Interviewer: What is the target, and where does the binder sit?

Designer: It is a HicB family protein from Sutterellaceae, possibly just one domain. A nanobody lies across a helix and the neighbouring strands and loops. Every structure and outcome discussed here is computed, not measured.

Interviewer: Here are the sequences, numbered sequentially rather than by an antibody scheme.

Target: MTEIYQYPVKATPNGEGGFIGSFRDVPEALTEAESIEELKEMALDALVTSIDFYEEDGREFPAPSAPQPGELMIELPPEAVRRIKALEAR

Starting nanobody: QVQLQESGGGLVQAGGSLRLSCAASGNISSDDVMGWYRQAPGKEREFVAAILGTVITNYADSVKGRFTISRDNAKNTVYLQMNSLKPEDTAVYYCASINPKYWGQGTQVTVSS

In silico complex, binder last:
């Protein structure tokens, strides 16, 4: 695999000591967590879960954007990348 | 087993407003992400809005500032308030549970110029 799929996630304080995670590229992949470390796990799960909608519809999964300052990068595991590439080849 | 039932669609003139409702039956957690999608004739289904819990929302750029998603957990219902409607908003609107994955049957919204 010569191409790495990394999606930027914005971590916004939730006002209670935790964070809201949102993706500009996949706006339905919303999550919330109590720490940045937990946010990375929850954001990955939300992102991978959202692939199902695109597979069901036969639509290409949104491509990752370049990060903006302050955004965290979420790297998809190889299995998820294979699923996304399968949608692109259709 | 979850069923989603949309209501509130119809014909409206440009500049007008509609409120869509999505009643869920079955076991949907109040902490699950719910959303709205739409599909115009000849186009792919596109994201409109999502809500996590009752306060965390996201919107497609094309509807920001005009549409508001909200959720009433006591009624197990999600709403889409659509203001300043444009002919480009004409589509079948689908309610969705994102995880777990369920779709409603759709409700037609037609915006006349």
């Amino acid at each position: 695999m010569t191409e790495i799929y990394q999606y930027p996630v914005k971590a916004t304080p939730n006002g209670e000591g935790g964070f809201i995670g949102s993706f500009r590229d996949v706006p339905e992949a919303l999550t919330e967590a109590e720490s940045i470390e937990e946010l990375k796990e929850m954001a990955l799960d939300a992102l991978v879960t959202s692939i199902d909608f695109y597979e069901e519809d036969g639509r290409e999964f949104p491509a990752p954007s370049a990060p903006q300052p302050g955004e965290l990068m979420i790297e998809l595991p190889p299995e998820a990348v294979r699923r996304i590439k399968a949608l692109e080849a259709r | 087993q979850v069923q989603l039932q949309e209501s509130g669609g119809g014909l409206v003139q440009a500049g007008g407003s509609l409120r869509l409702s999505c009643a869920a039956s079955g076991n949907i957690s109040s902490d699950d992400v719910m959303g709205w999608y739409r599909q115009a004739p000849g186009k792919e289904r596109e994201f409109v809005a999502a809500i996590l819990g009752t306060v965390i929302t996201n919107y497609a750029d094309s509807v920001k500032g005009r549409f508001t998603i909200s959720r009433d957990n006591a009624k197990n219902t999600v709403y889409l308030q659509m203001n300043s409607l444009k002919p480009e908003d004409t589509a079948v609107y689908y309610c969705a549970s994102i995880n777990p994955k369920y779709w409603g049957q759709g409700t037609q919204v037609t915006v006349s110029s």

What happens with Ile51Leu + Asn99Thr in the nanobody?

Designer: Ile51, in CDR2, grazes the target's Leu30, and Asn99, in CDR3, rests on its Thr49. Predicted binding is essentially unchanged. The similarly sized replacements keep those contacts, and the starting design stays.

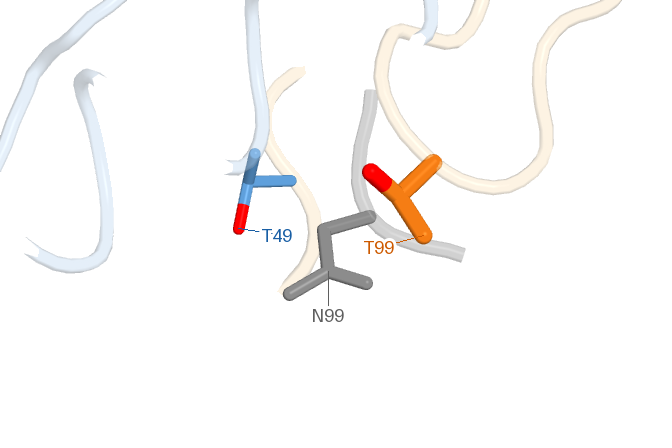
Asn99Thr beside Thr49, with the old side chain gray, the new one orange and target residues blue. Only one of the repeated predictions is pictured each time, with dashes for its possible hydrogen bonds; some don't hold up in repeat predictions, and the text doesn't count them.

Interviewer: And Ile56Lys + Lys101Leu?

Designer: The binder's Ile56 lies against the target's Ile20, Leu30 and Glu32. Its Lys101 touches Asp52 and Phe53 and forms a salt bridge with Glu56. The modelled interaction gets weaker, with no reliable placement. Adding charge beside hydrophobic residues or losing the bridge could be responsible.

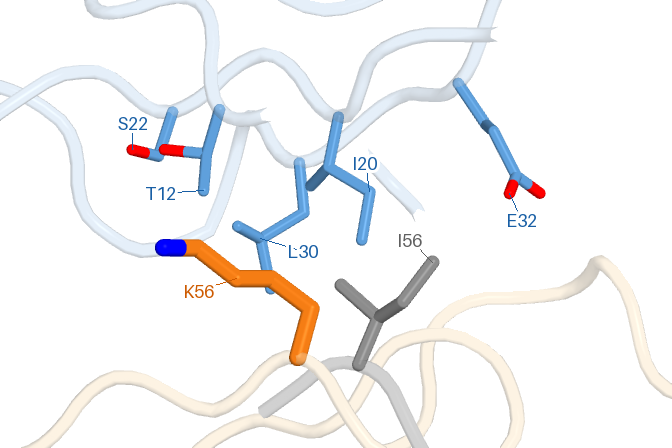
Ile56Lys near the target's Ile20, Leu30 and Glu32.

Interviewer: What about Leu52Ser + Lys101Arg?

Designer: The binder's Leu52 covers the target's Leu30 and Thr31, while Lys101 pairs with Glu56. This is predicted to impair binding, and the pose is uncertain. Arginine keeps the charge, so I suspect serine's lost hydrophobic bulk, though neither substitution is isolated.

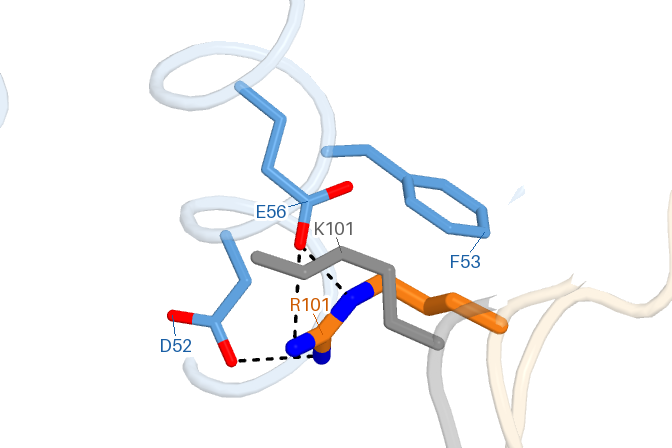
Lys101Arg with the target's Asp52, Phe53 and Glu56.

Interviewer: Leu52Ile + Asn58Trp?

Designer: Leu52 meets Leu30 and Thr31. The binder's Asn58 touches Leu30 and Pro27, hydrogen bonding to the latter's backbone. Predicted binding is much weaker, and no convincing complex emerges. Tryptophan may be too large to replace that close polar contact.

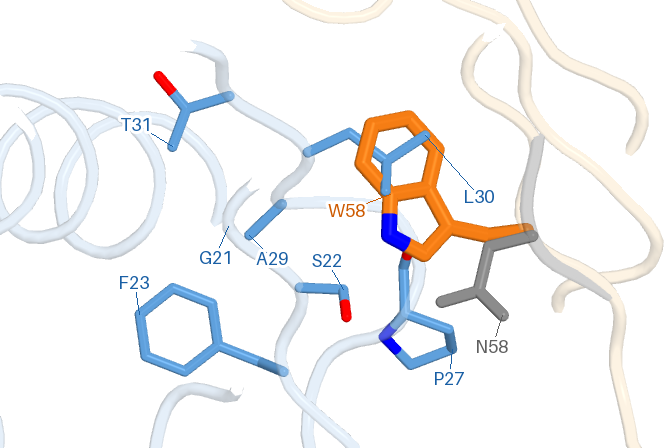
Asn58Trp overlaid on the earlier pose, near the target's Pro27 and Leu30.

Interviewer: How does Thr54Glu + Asn99Lys fare?

Designer: The binder's Thr54 has no consistent partner, and Asn99 touches Thr49. The modelled interaction gets stronger, making this the best design so far. Lys99 keeps Thr49 and adds a salt bridge to the target's Asp45. That plausibly helps, although Glu54, still without steady contact, could contribute.

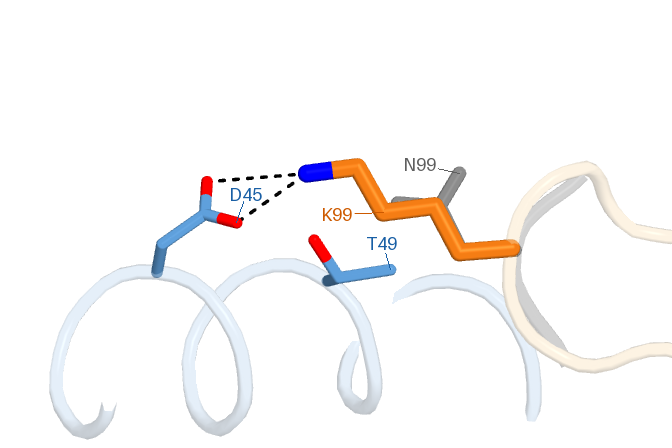
Asn99Lys with the target's Asp45 and Thr49.

Interviewer: Building on that, Ala50Tyr + Ser97Glu?

Designer: The binder's Ala50 brushes the target's Glu28 and Leu30, and its Ser97 brushes Phe53. The pair is predicted to be very damaging, leaving no dependable pose. Tyrosine may crowd the interface, and glutamate adds negative charge near an acidic surface.

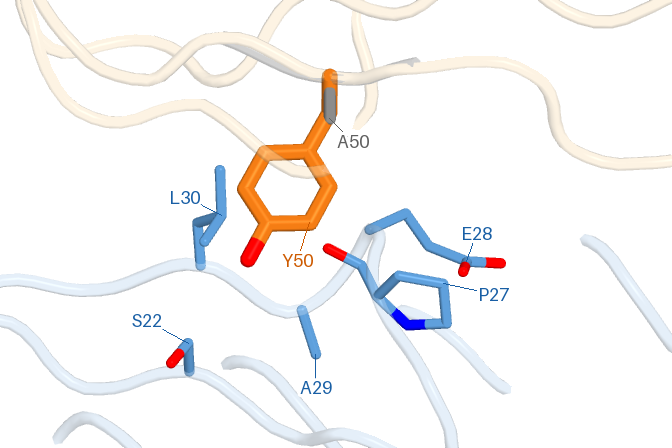
Ala50Tyr overlaid on the earlier pose, near the target's Glu28 and Leu30.

Interviewer: Asn58Glu + Lys101Tyr?

Designer: Asn58 bonds to Pro27's backbone. Lys101 touches Phe53, bridges to Glu56 and here also bonds to Asp52's backbone. The change is computed to be strongly unfavorable. Glu58 still touches Pro27 and Leu30, and Tyr101 touches Phe53 and Glu56, but those polar links vanish. Glutamate's side chain normally cannot donate a hydrogen bond as asparagine's can, which may matter.

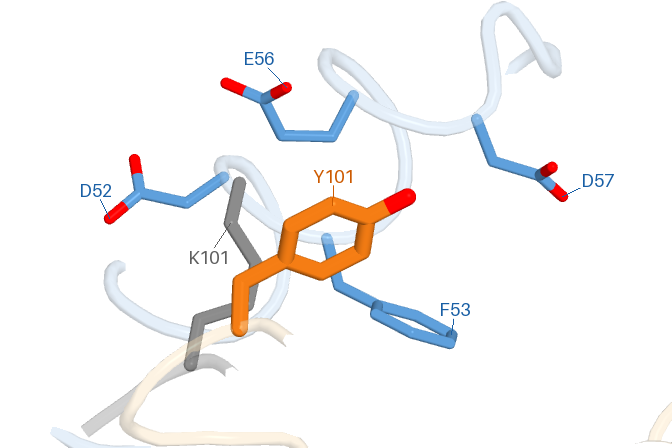
Lys101Tyr among the target's Asp52, Phe53, Glu56 and Asp57.

Interviewer: Ile56Met + Asn58Phe?

Designer: Ile56 sits on Ile20, Leu30 and Glu32, with Asn58 bonded to Pro27. The modelled interaction gets much weaker, and the placement is unresolved. Phenylalanine cannot supply the hydrogen bond, and flexible methionine may fit less snugly.

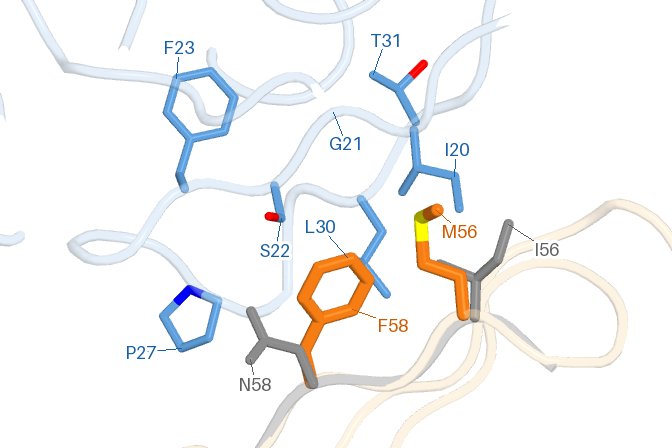
Asn58Phe and Ile56Met overlaid on the earlier pose, near the target's Ile20, Pro27 and Leu30.

Interviewer: Val55Thr + Lys101Tyr?

Designer: The binder's Val55 makes no lasting contact, while Lys101 engages Asp52, Phe53 and Glu56. This is predicted to improve binding greatly, and becomes the best design so far. Thr55 also lacks a partner. Tyr101 lies against Phe53, Glu56 and Asp57, hydrogen bonding to Asp57 and Glu56's backbone, which may outweigh the lost salt bridges at binder positions 99 and 101. The same tyrosine accompanied Asn58Glu, so that glutamate now looks the likelier cause of the earlier setback.

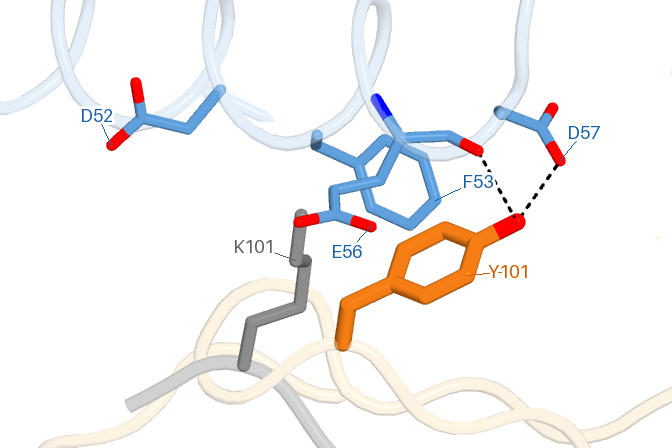
Lys101Tyr beside the target's Phe53, Glu56 and Asp57.

Interviewer: From there, Ile56Gln + Ser97Phe?

Designer: Ile56 spans Ile20, Leu30 and Glu32, and Ser97 skims Phe53. Predicted binding is far weaker. Gln56 retains only Ile20, Phe97 finds no steady partner, and Tyr101 loses both hydrogen bonds. Reduced hydrophobic cover and a disturbed CDR3 are both plausible causes.

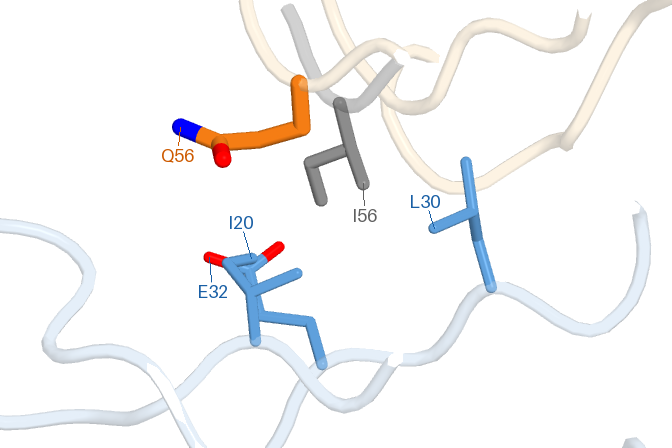
Ile56Gln with the target's Ile20, Leu30 and Glu32.

Interviewer: Val33Ile + Ile51Leu + Ser97Arg?

Designer: All three make glancing contacts: Val33, in CDR1, with Glu28 and Leu30, Ile51 with Leu30, and Ser97 with Phe53. The combination is computed to be unfavorable. Ile33 settles on Leu30, but Leu51 and Arg97 have no steady partners, and the binder's Tyr37 and Ile98 lose Glu28. Ile51Leu appeared in a neutral pair earlier, so suspicion leans toward the other two.

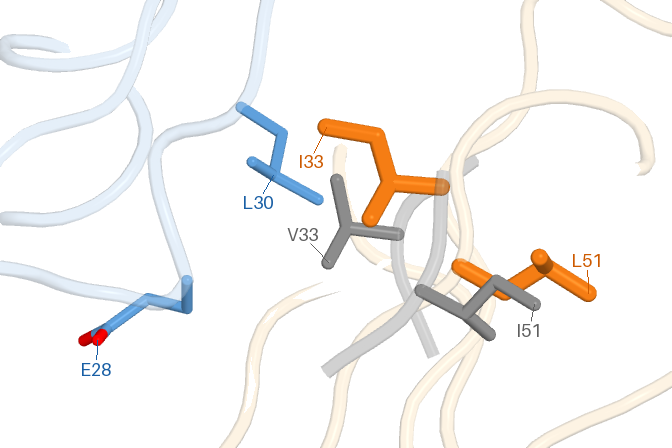
Val33Ile and Ile51Leu near the target's Glu28 and Leu30.

Interviewer: Leu52Lys + Tyr101Ala?

Designer: Leu52 covers Leu30 and Thr31, and Tyr101 holds Phe53, Glu56 and Asp57. The modelled interaction gets much weaker, and the binder shifts. Lys52 keeps only Thr31, while Ala101 touches the target's Asp52 and Phe53 without hydrogen bonding. Both ends of the interface probably lose useful packing.

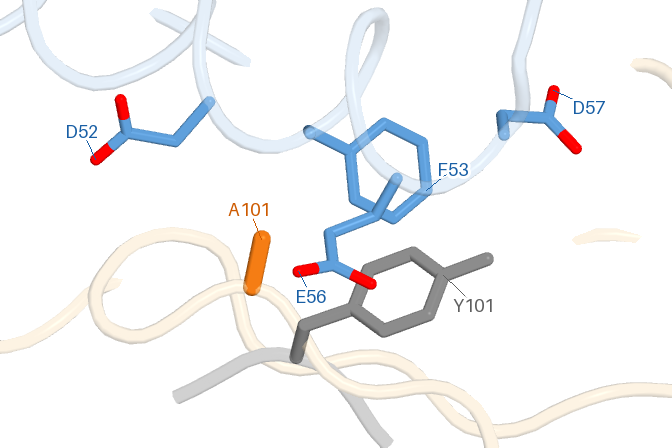
Tyr101Ala with the target's Asp52, Phe53, Glu56 and Asp57.

Interviewer: And Leu52Phe + Tyr101Ile?

Designer: The starting contacts are the same, Leu52 on Leu30 and Thr31, Tyr101 on the helix. This is predicted to impair binding. Phe52 preserves both partners, while Ile101 touches Asp52, Phe53 and Glu56 but drops Asp57 and the hydrogen bonds. Isoleucine may be a poor substitute for a flat ring.

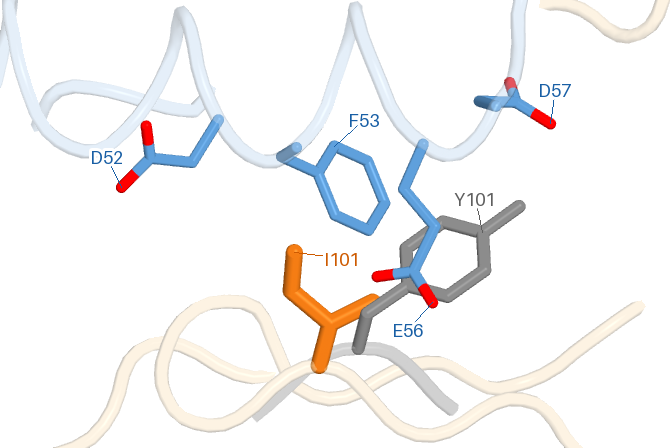
Tyr101Ile beside the target's Asp52, Phe53, Glu56 and Asp57.

Interviewer: Ile98Tyr + Lys99Pro + Tyr101Phe?

Designer: In CDR3, Ile98 touches Glu28 and Phe53, Lys99 touches Thr49, and Tyr101 bonds to Glu56 and Asp57. The trio is predicted to be advantageous, giving a new best design so far. Tyr98 hydrogen bonds to Glu28's backbone, Pro99 keeps Thr49, and Phe101 lies on Thr49, Asp52 and Phe53. The framework's Glu44 gains a salt bridge to the target's Arg59, though Tyr37 loses Glu28. Proline may stiffen the loop, but no single substitution can take the credit. Tyr101's hydroxyl appears dispensable in this setting.

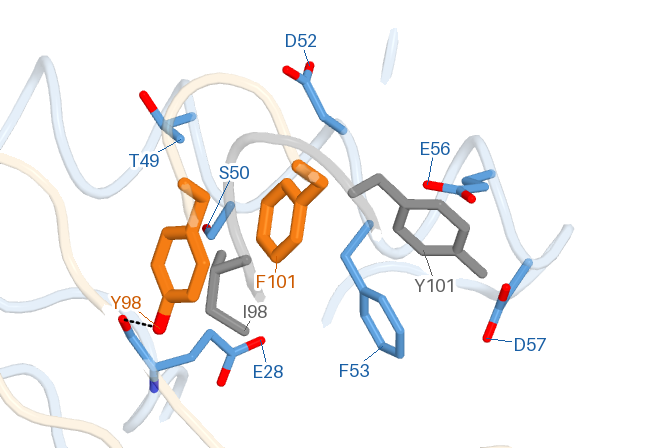
Tyr101Phe and Ile98Tyr with the target's Glu28, Thr49, Asp52 and Phe53.

Interviewer: On that design, Tyr98Ile + Phe101Leu?

Designer: Tyr98 bonds to Glu28, and Phe101 covers Thr49, Asp52 and Phe53. Predicted binding is much weaker. Ile98 moves onto those three helix residues, Leu101 slides toward Glu56, and the Glu44 bridge disappears. At least one ring seems important to this loop's arrangement.

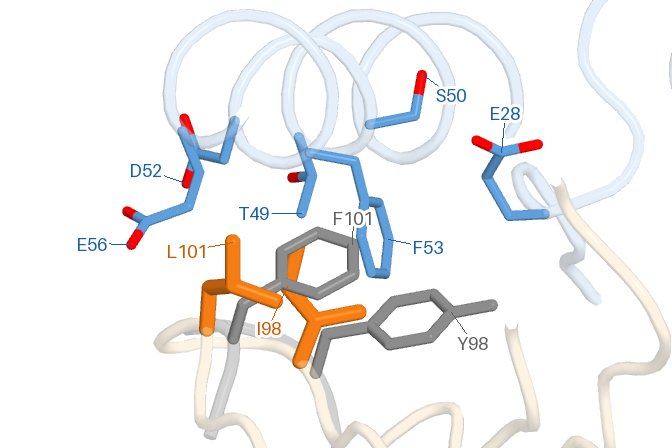
Phe101Leu and Tyr98Ile near the target's Glu28, Thr49, Asp52, Phe53 and Glu56.

Interviewer: Thr57Trp + Phe101Ser?

Designer: The binder's Thr57 only skims Leu30, while Phe101 rests on Thr49, Asp52 and Phe53. The pair is predicted to be severely damaging, with no trustworthy pose. Serine probably leaves the helix uncovered, and tryptophan may crowd CDR2.

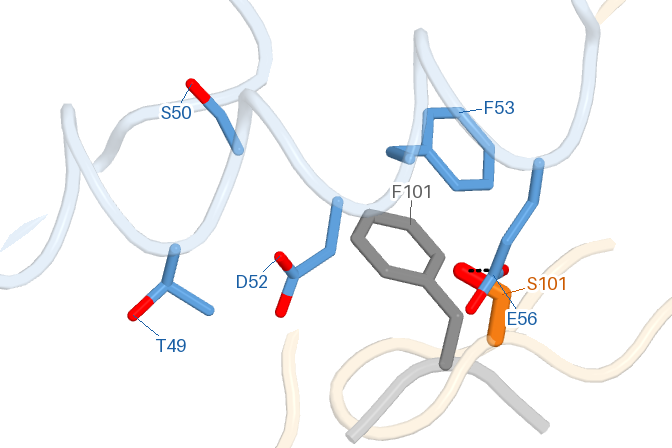
Phe101Ser beside the target's Thr49, Asp52 and Phe53.

Interviewer: Which design is best overall?

Designer: The one carrying Thr54Glu + Val55Thr + Ile98Tyr + Asn99Pro + Lys101Phe. Its predicted binding is much stronger than the starting nanobody's, with a confidently modelled interface.

Final sequence: QVQLQESGGGLVQAGGSLRLSCAASGNISSDDVMGWYRQAPGKEREFVAAILGETITNYADSVKGRFTISRDNAKNTVYLQMNSLKPEDTAVYYCASYPPFYWGQGTQVTVSS

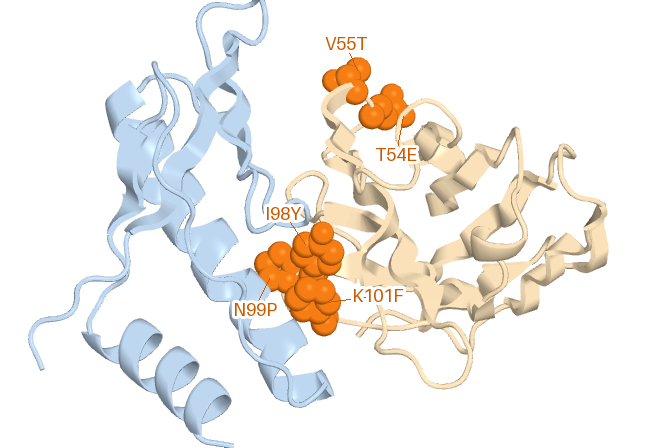
The final complex, with the target pale blue, the binder pale orange and side chains changed from the start as orange spheres.

Interviewer: What does this target want from a binder?

Designer: The predictions favor an aromatic ring at binder position 101 against the target's Phe53, which the framework's Tyr37, Arg45 and Trp103 also surround. They favor Tyr98 bonding to Glu28's backbone, with Pro99 on Thr49. In CDR2, they favor hydrophobic Leu52 and Ile56 on the target's strands, and Asn58 bonding to Pro27's backbone. Framework salt bridges join Glu44 to Arg59 and Arg45 to Asp57. Contacts do not explain any benefit from Glu54 or Thr55.

Because substitutions come in groups, the cautions are inferences. On the binder, the predictions disfavor replacing Asn58, polar residues at 52 or 56, small or aliphatic residues at 101, and larger side chains at 50, 57 or 97.